Side-chain swaps in a nanobody against holo-[acyl-carrier-protein] synthase

The target was bacterial holo-[acyl-carrier-protein] synthase: MEIGVDIVEIDRIKKAVNNENFIRKIFTKEEINSIKQKKGESLYRHVAGRFAAKEAVSKVLGTGIGFFRWKDIEILPDKFGKPVVRLYGKALELAESRGFTRLLVSISHCRDYAVAFSMAEGGVKDESGKSFDDEADRQEGH

The starting nanobody, numbered sequentially rather than by an antibody scheme, was: QVQLVESGGGLVQVGGSLRLSCVVSGSISDYDEIGWYRQAPGKRREMVADIVIPDFIRYAGSVKGRFTISRDNAKKTSYLQMNNVKPEDTGVYYCRLEDDEVYWGQGTQVTVSS

Predicted structure:
Amino acid sequence: MEIGVDIVEIDRIKKAVNNENFIRKIFTKEEINSIKQKKGESLYRHVAGRFAAKEAVSKVLGTGIGFFRWKDIEILPDKFGKPVVRLYGKALELAESRGFTRLLVSISHCRDYAVAFSMAEGGVKDESGKSFDDEADRQEGH
Amino acid sequence: QVQLVESGGGLVQVGGSLRLSCVVSGSISDYDEIGWYRQAPGKRREMVADIVIPDFIRYAGSVKGRFTISRDNAKKTSYLQMNNVKPEDTGVYYCRLEDDEVYWGQGTQVTVSS
Repeated sequence: MEIGVDIVEIDRIKKAVNNENFIRKIFTKEEINSIKQKKGESLYRHVAGRFAAKEAVSKVLGTGIGFFRWKDIEILPDKFGKPVVRLYGKALELAESRGFTRLLVSISHCRDYAVAFSMAEGGVKDESGKSFDDEADRQEGH
Repeated sequence: QVQLVESGGGLVQVGGSLRLSCVVSGSISDYDEIGWYRQAPGKRREMVADIVIPDFIRYAGSVKGRFTISRDNAKKTSYLQMNNVKPEDTGVYYCRLEDDEVYWGQGTQVTVSS
């Protein structure tokens, strides 16, 4: 069982969030669609929360973002509004090599900060999972 | 095809300074993410400093206030200015670029001696 936590200052997100290049780098098309109606402080808090969540998930994976893209971690609400994690590419490969069956995330905000907590369920291995190169250039039934 | 070449590594005394350079071959946008990572022997590669976009820069807590990342897009170069270096800063420093793909340089060794 692995955990990760991250906290983000919302003011830093304010400076970045209206830049289309920032949003498109960090978020998938589906994540962008999920926030397109939000404006002002609601947008800033949502983006900050999702950003913190991707960081927290990357810590659970043990590497941080470095070996995979920001968009390899996707966080979307379910029908009840609960954030659900989906992994792609090298992030998925790493989770599988570590025997993780599920990644969970919880996000909270106050006026100035967003915080995210993430936890992995499934098998436990030593500090580093085994990476395989059978990832992005393969097409399988996801 | 993007290639990254780091330079500027070497031996530096505790408390000293060093500037690393990463030259990118090929076209880059001001909004392509460029950053510096490091790996000490027996440890995982970790983020040191990262320009996600020009207005959003990240630092590892252990280097904040001592290291500064910058970029010169005309020269297609990223710099890591390392000030007040400590023994724990020893490692191989890698340049990382992300556009639609992730690219790494081959690394440059930094060794901090007392």

All structures and outcomes here were predicted by computation, and none has been tested experimentally.

The first trial made three swaps in the binder: Tyr31→Asp in CDR1, Arg58→Tyr in CDR2 and Arg96→Phe in CDR3. Tyr31 had rested on the target's Asn21, Arg58 had formed a salt bridge with its Glu55 beside Phe51 and Trp70, and Arg96 had hydrogen-bonded to its Gly66 and Phe68 backbone. The modelled interface deteriorated sharply. The pose shifted, and although Asp31 and Tyr58 made hydrogen bonds, both arginines' polar interactions were gone, which probably outweighed the gains.

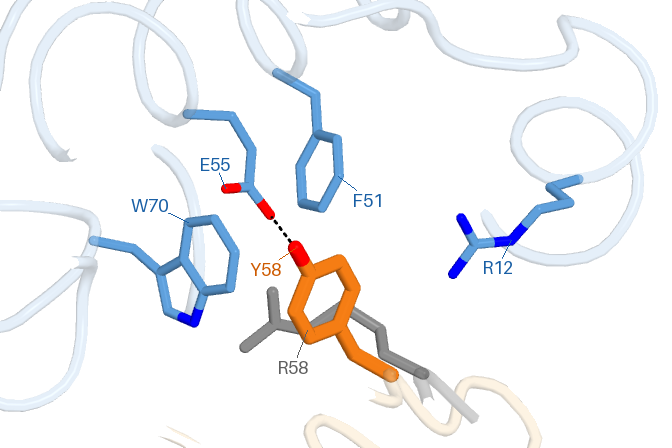
Arg58→Tyr, with the old side chain gray, the new one orange, and target Arg12, Phe51, Glu55 and Trp70 blue. Dashes in these pictures mark polar contacts in a single prediction; the text counts only contacts that most of the models share.

Trial 2, again from the starting design, combined Tyr31→Gly, Glu33→Pro and Arg96→Lys. Besides the contacts just described for positions 31 and 96, this involved those of Glu33 with target Lys25 and Trp70. The variant was a much poorer predicted binder. Lys96 kept the backbone hydrogen bonds, but Gly31 only grazed the target, Pro33 did not reach Trp70, and binder Phe56 parted from target Phe22. No one swap could be blamed.

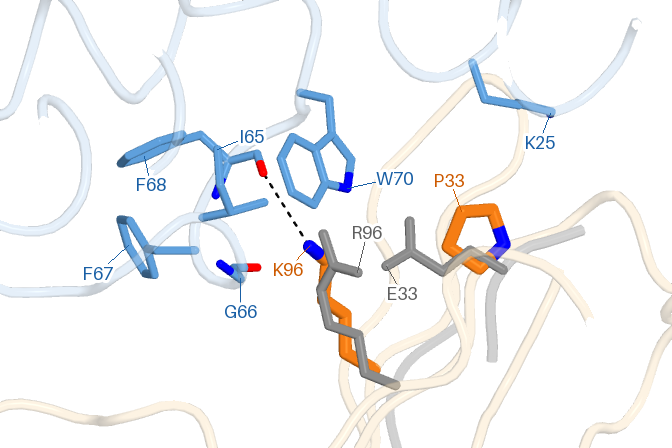
Arg96→Lys and Glu33→Pro with target Lys25, Gly66, Phe68 and Trp70.

Trial 3 paired Ile53→Thr with Asp99→Ser. Ile53 had lain against target Asn19 and Phe22, while Asp99 had just brushed target Lys25. The pair was predicted to improve binding and became the running best. Thr53 kept the Phe22 contact, and binder Glu98 gained a salt bridge to Lys25 and a hydrogen bond to the target's Trp70 backbone. Removing the neighbouring negative charge may have let Glu98 settle better.

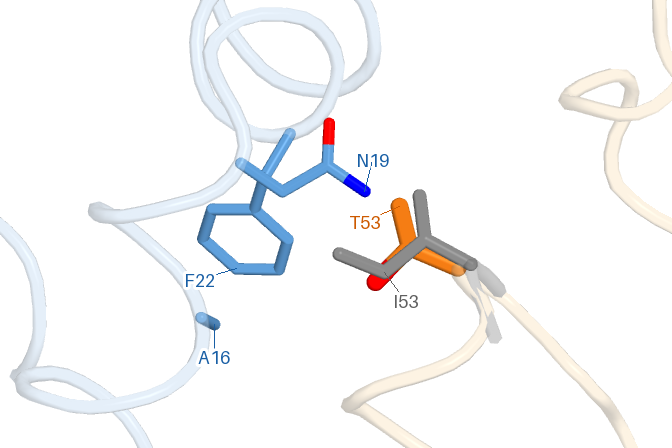
Ile53→Thr beside target Ala16, Asn19 and Phe22.

In trial 4 the swaps were Val52→Ser, at a contact with target Phe22, and Asp100→Glu, on the fringe of target Arg69. This design was predicted to bind far more weakly, and it could not be placed reliably on the target. A small polar group facing an aromatic ring seemed a likelier cause than the longer acid.

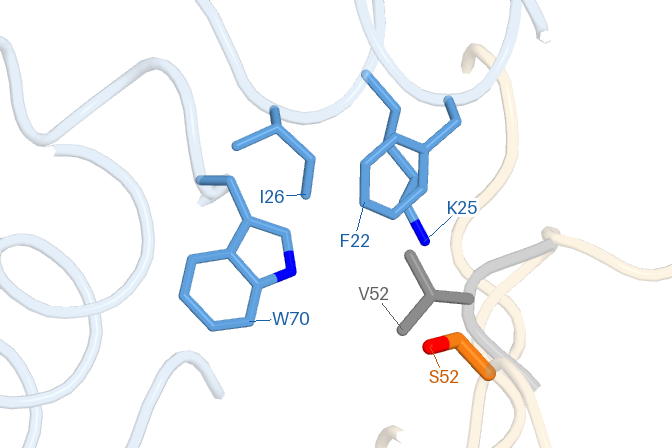
Val52→Ser with target Phe22, Lys25, Ile26 and Trp70.

Trial 5 introduced Phe56→Gln and Arg58→Val. Phe56 had nestled among the target's Arg12, Ile13, Ala16, Phe22 and Phe51, and Arg58 had paired with its Glu55 while leaning on Trp70. The swaps were predicted to impair binding severely. No dependable binding mode emerged, plausibly because CDR2 had lost a hydrophobic anchor and a salt bridge at once.

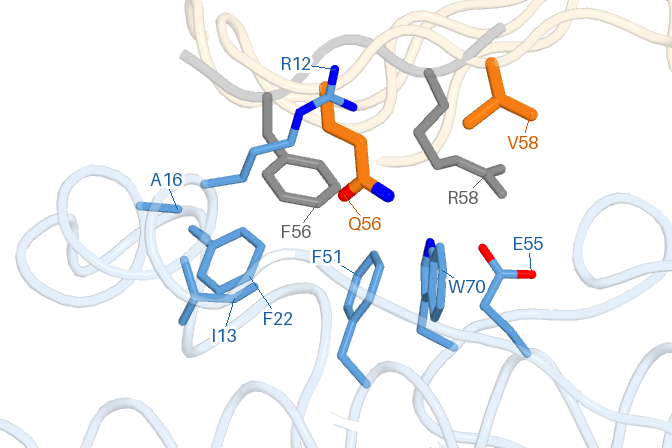
Phe56→Gln and Arg58→Val among target Arg12, Ile13, Phe22, Phe51, Glu55 and Trp70.

Trial 6 brought together Tyr31→Asp, Glu33→Pro and Val52→Leu. On the target, the tyrosine had touched Asn21, the glutamate Lys25 and Trp70, and the valine Phe22. The modelled interface improved, and all three swaps were carried forward. Leu52 reached target Phe51 and Trp70 as well as Phe22, Asp31 made a backbone hydrogen bond with Asn21, and Pro33 lay against Lys25, whose salt bridge passed from binder Glu98 to Asp32. Better filling of the aromatic patch was an attractive explanation, though leucine was not tested alone. Asp31 and Pro33 had each appeared in a losing design, so a poor combination need not condemn its members.

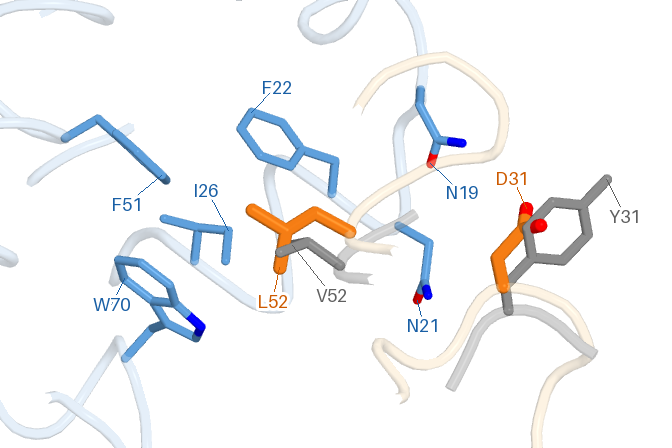
Val52→Leu and Tyr31→Asp with target Asn21, Phe22, Phe51 and Trp70.

Trial 7 made Phe56→Glu, in the pocket lined by target Ile13, Phe22 and Phe51, and Asp100→Trp, at a glancing contact with target Lys25 and Arg69. Predicted binding was much weaker, and the nanobody's placement became uncertain. Burying a carboxylate in that largely nonpolar pocket would probably be costly, even with the target's Arg12 nearby.

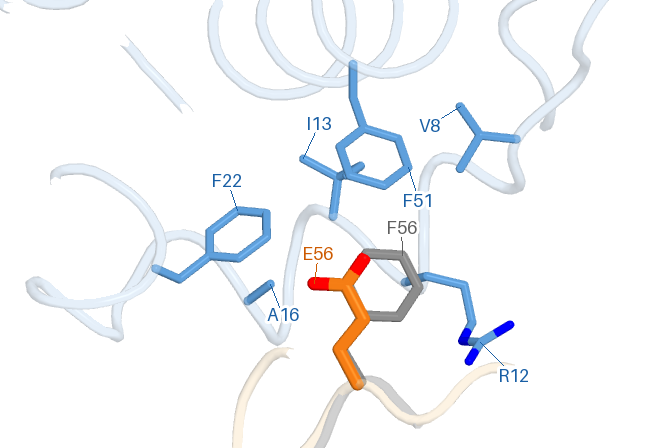
Phe56→Glu, laid onto the earlier design's pose, amid target Arg12, Ile13, Ala16, Phe22 and Phe51.

Trial 8 combined Asp31→Trp, Asp55→Tyr and Ile57→Leu. Asp31 and Ile57 had made backbone hydrogen bonds with target Asn21 and Arg12 respectively, and Asp55 had skimmed target Lys15. The result was a far poorer predicted binder. Positions 55 and 57 behaved as before, while Trp31 touched target Asn19 and Asn21 without the hydrogen bond, and binder Thr53 lost Asn19. A bulky ring may have fitted this polar edge badly, and losing two acids near basic residues may also have mattered.

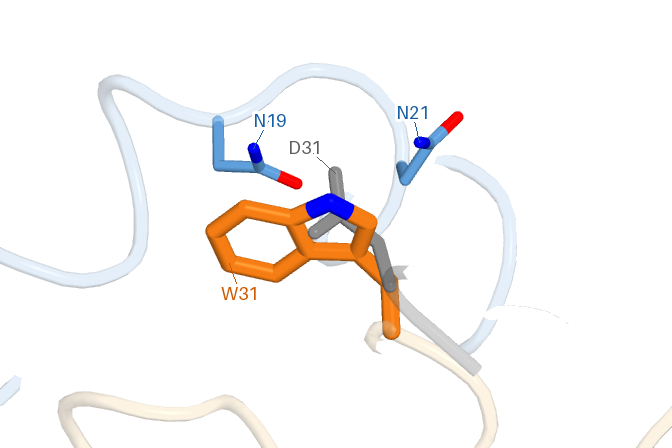
Asp31→Trp next to target Asn19 and Asn21.

Trial 9 tried Asp31→Asn, again at target Asn21, with Glu98→Met, where the glutamate had touched target Arg69 and bonded to the Trp70 backbone. Predicted binding was essentially unchanged, so the running best stayed. Asn31 kept the backbone hydrogen bond, and Met98 lay along target Lys25, Arg69 and Trp70, perhaps making up in packing what it lost in hydrogen bonding.

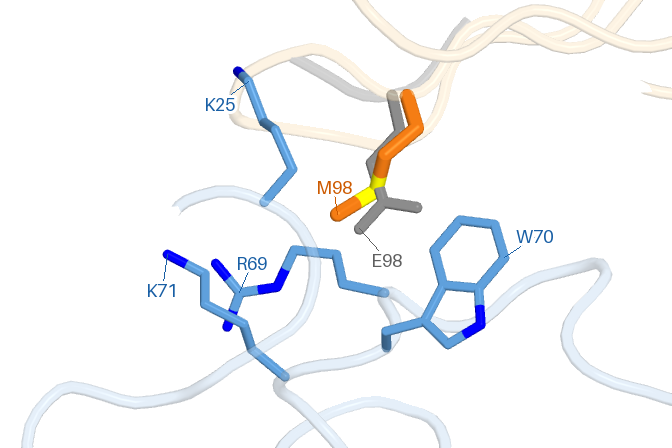
Glu98→Met with target Lys25, Arg69, Trp70 and Lys71.

In trial 10, Phe56→Ala replaced the ring seated between the target's helices, and Arg96→Thr the side chain bonded to its Gly66 and Phe68 backbone. The modelled interface deteriorated greatly. Ala56 reached only target Phe22, Thr96 made no lasting contact, and binder Arg45 lost target Phe67. Both replacements appeared too short for their sites.

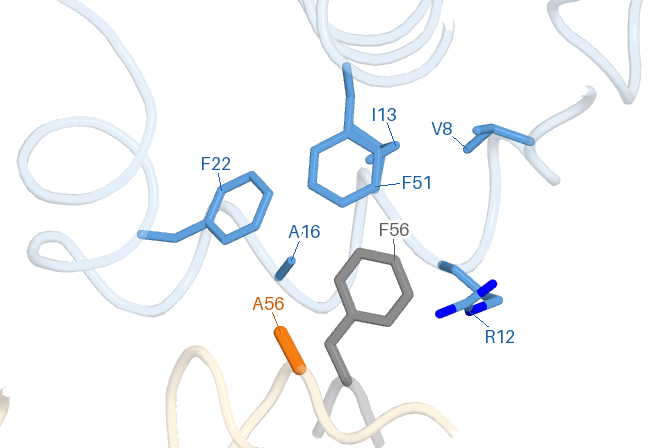
Phe56→Ala among target Arg12, Ile13, Ala16, Phe22 and Phe51.

Trial 11 comprised Thr53→Gly, Ser99→Leu and Val102→Ala. Thr53 had touched target Asn19 and Phe22, Ser99 had made a backbone hydrogen bond with target Lys25, and Val102 had sat against target Phe68 and Arg69. Together the swaps were predicted to impair binding badly. Gly53 lost steady contact, and Leu99 and Ala102 only grazed the surface, so several small losses probably added up.

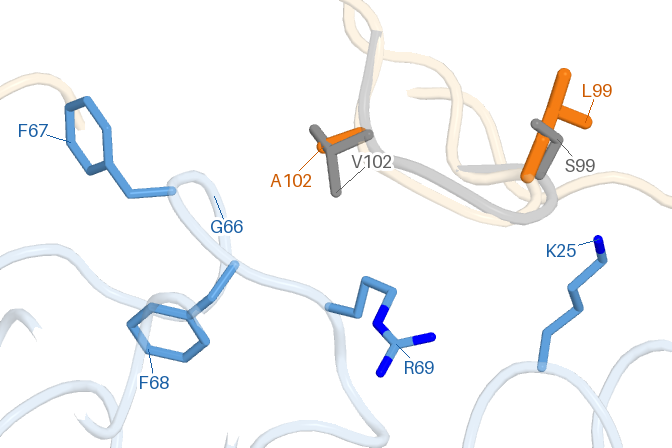
Val102→Ala and Ser99→Leu near target Lys25, Gly66, Phe68 and Arg69.

Trial 12 changed CDR3 with Glu98→Trp, Ser99→Glu and Asp100→Trp. Glu98 had engaged target Arg69 and Trp70, Ser99 had bonded with target Lys25, and Asp100 had been peripheral. The design was predicted to bind much more weakly. Trp98 found target Ile65 and Trp70, and Glu99 formed a salt bridge with Lys25, but binder Leu52 and Arg58 lost Trp70, and binder Trp104 lost target Phe67. The added bulk seemed to make new contacts at the expense of established ones.

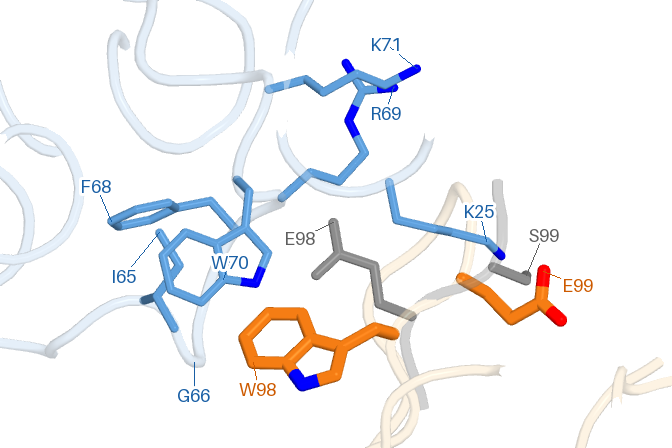
Glu98→Trp and Ser99→Glu with target Lys25, Ile65, Arg69 and Trp70.

Trial 13 made Ile28→Thr, Ser29→Asp and Thr53→Ser. Neither CDR1 residue had touched the target consistently, whereas Thr53 had met its Asn19 and Phe22. This was a better predicted binder and became the running best. Asp29 formed a salt bridge with target Lys25, Ser53 kept Phe22, and Thr28 still had no steady partner. The new charge pair was the most visible explanation, though its share could not be separated out.

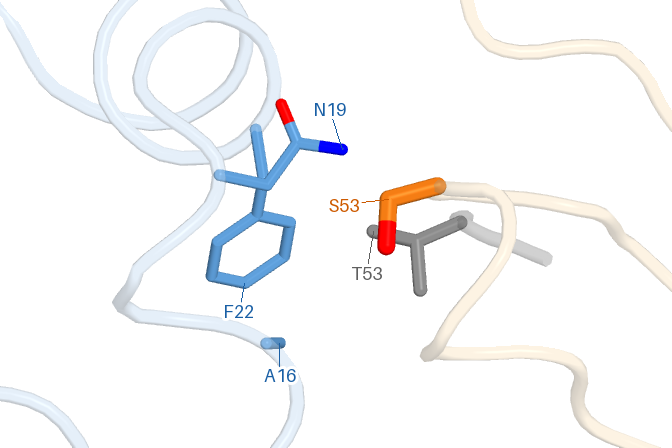
Thr53→Ser beside target Ala16, Asn19 and Phe22.

Trial 14 applied Leu52→Ile, Ser53→Gly and Glu98→Asp. On the target, the leucine had covered Phe22, Phe51 and Trp70, the serine Phe22, and the glutamate Arg69 and the Trp70 backbone. The modelled interface deteriorated markedly. Yet Ile52 kept its partners and added target Ile26, Asp98 behaved like the glutamate, and binder Asp29 gained a salt bridge to target Arg24. Only Gly53 lost its hold, so the contacts explained little; glycine may have loosened CDR2.

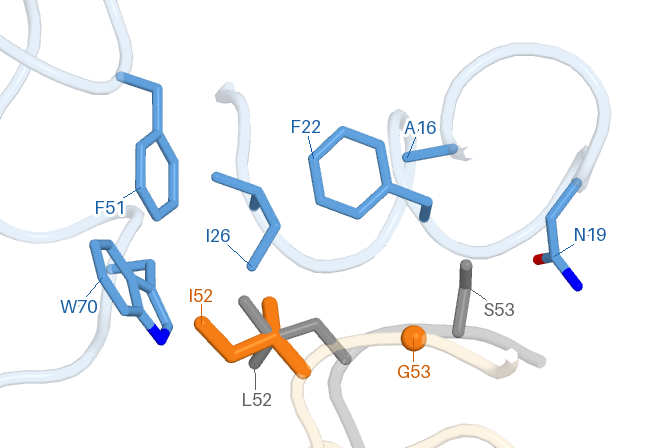
Leu52→Ile and Ser53→Gly with target Phe22, Ile26, Phe51 and Trp70.

Trial 15 combined Asp31→Gly, Leu52→Asp and Asp55→Leu, at residues that had contacted the target's Asn21, aromatic patch and Lys15 respectively. The variant was predicted to bind far more weakly and had no trustworthy placement. As with serine earlier, a polar residue at position 52 was the chief suspect, since aromatic rings offer a carboxylate little in return for its lost water.

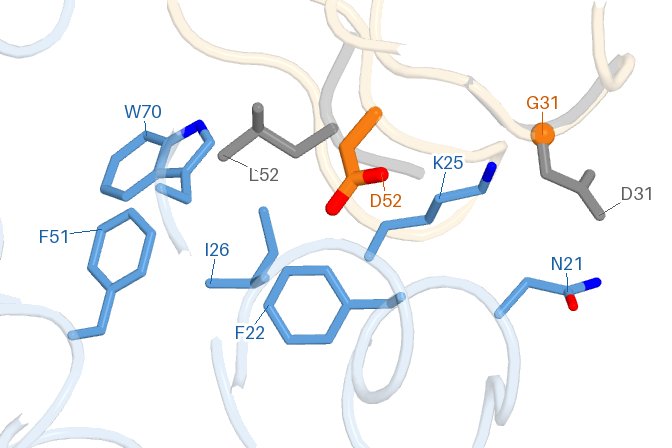
Leu52→Asp and Asp31→Gly, laid onto the earlier design's pose, with target Asn21, Phe22, Phe51 and Trp70.

In trial 16 the swaps were Asp31→Ser, Leu52→Met and Arg96→Tyr. Asp31 had hydrogen-bonded to target Asn21, Leu52 had filled the aromatic patch, and Arg96 had held the target's loop backbone. They were predicted to impair binding greatly. Met52 still covered the patch, but Ser31 and Tyr96 touched their partners without hydrogen bonds. Binder Asp29 also lost its salt bridge, and binder Arg44 its bond to target Gly62, suggesting that polar losses drove the decline.

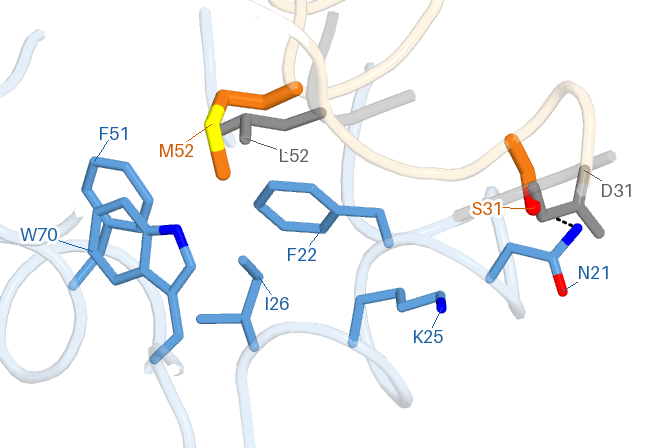
Leu52→Met and Asp31→Ser near target Asn21, Phe22, Ile26, Phe51 and Trp70.

Trial 17 made Asp29→Ser, Asp31→Tyr and Ser53→Leu, whose predecessors had engaged target Lys25, Asn21 and Phe22 respectively. A much poorer predicted binder resulted. Leu53 spread over target Ala16, Asn19 and Phe22, but the salt bridge from position 29 and the hydrogen bond from position 31 disappeared, and binder Asp55 left target Lys15. Extra nonpolar contact apparently did not compensate.

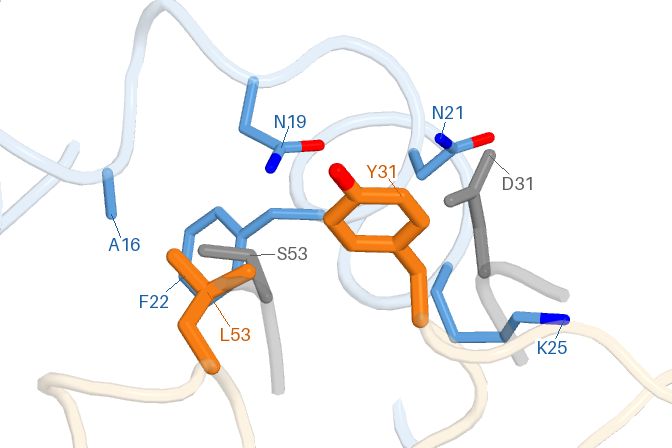
Ser53→Leu and Asp31→Tyr with target Ala16, Asn19, Asn21 and Phe22.

The best design overall came from trial 13: QVQLVESGGGLVQVGGSLRLSCVVSGSTDDDDPIGWYRQAPGKRREMVADILSPDFIRYAGSVKGRFTISRDNAKKTSYLQMNNVKPEDTGVYYCRLESDEVYWGQGTQVTVSS

It carried Ile28→Thr, Ser29→Asp, Tyr31→Asp, Glu33→Pro, Val52→Leu, Ile53→Ser and Asp99→Ser. Its interface was modelled with confidence, and it was predicted to bind far more tightly than the starting nanobody.

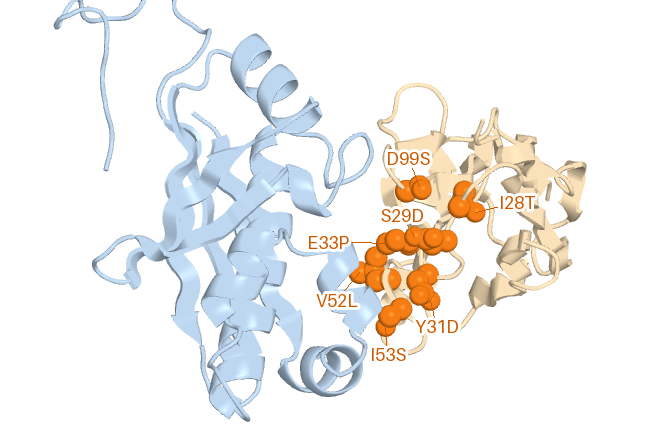
The whole final complex, with the target pale blue, the binder pale orange and side chains that differ from the start as orange spheres.

The predictions favored a hydrophobic core in CDR2, with Phe56 between the target's helices and Leu52 on its Phe22, Phe51 and Trp70. They also favored keeping Arg58 paired with target Glu55, and Arg96 bonded to the target's Gly66 and Phe68 backbone. Binder Val102 and the framework residues Tyr37, Arg44, Arg45 and Trp104 lined that same loop. Around the rim, the preferred binder residues were aspartates at 29 and 32 for target Lys25, a compact hydrogen-bonding Asp or Asn at 31 for target Asn21, and a small Ser or Thr at 53. Position 98 accommodated Glu or Met.

The predictions argued against polar residues at 52 or 56, shrinking Phe56, replacing Arg58 or Arg96, glycine at 31 or 53, and tryptophan at 31, 98 or 100. Because every trial changed several residues, these preferences were inferred from combinations, and the firmest were those that recurred: keep Phe56 and Arg96, and keep position 52 hydrophobic.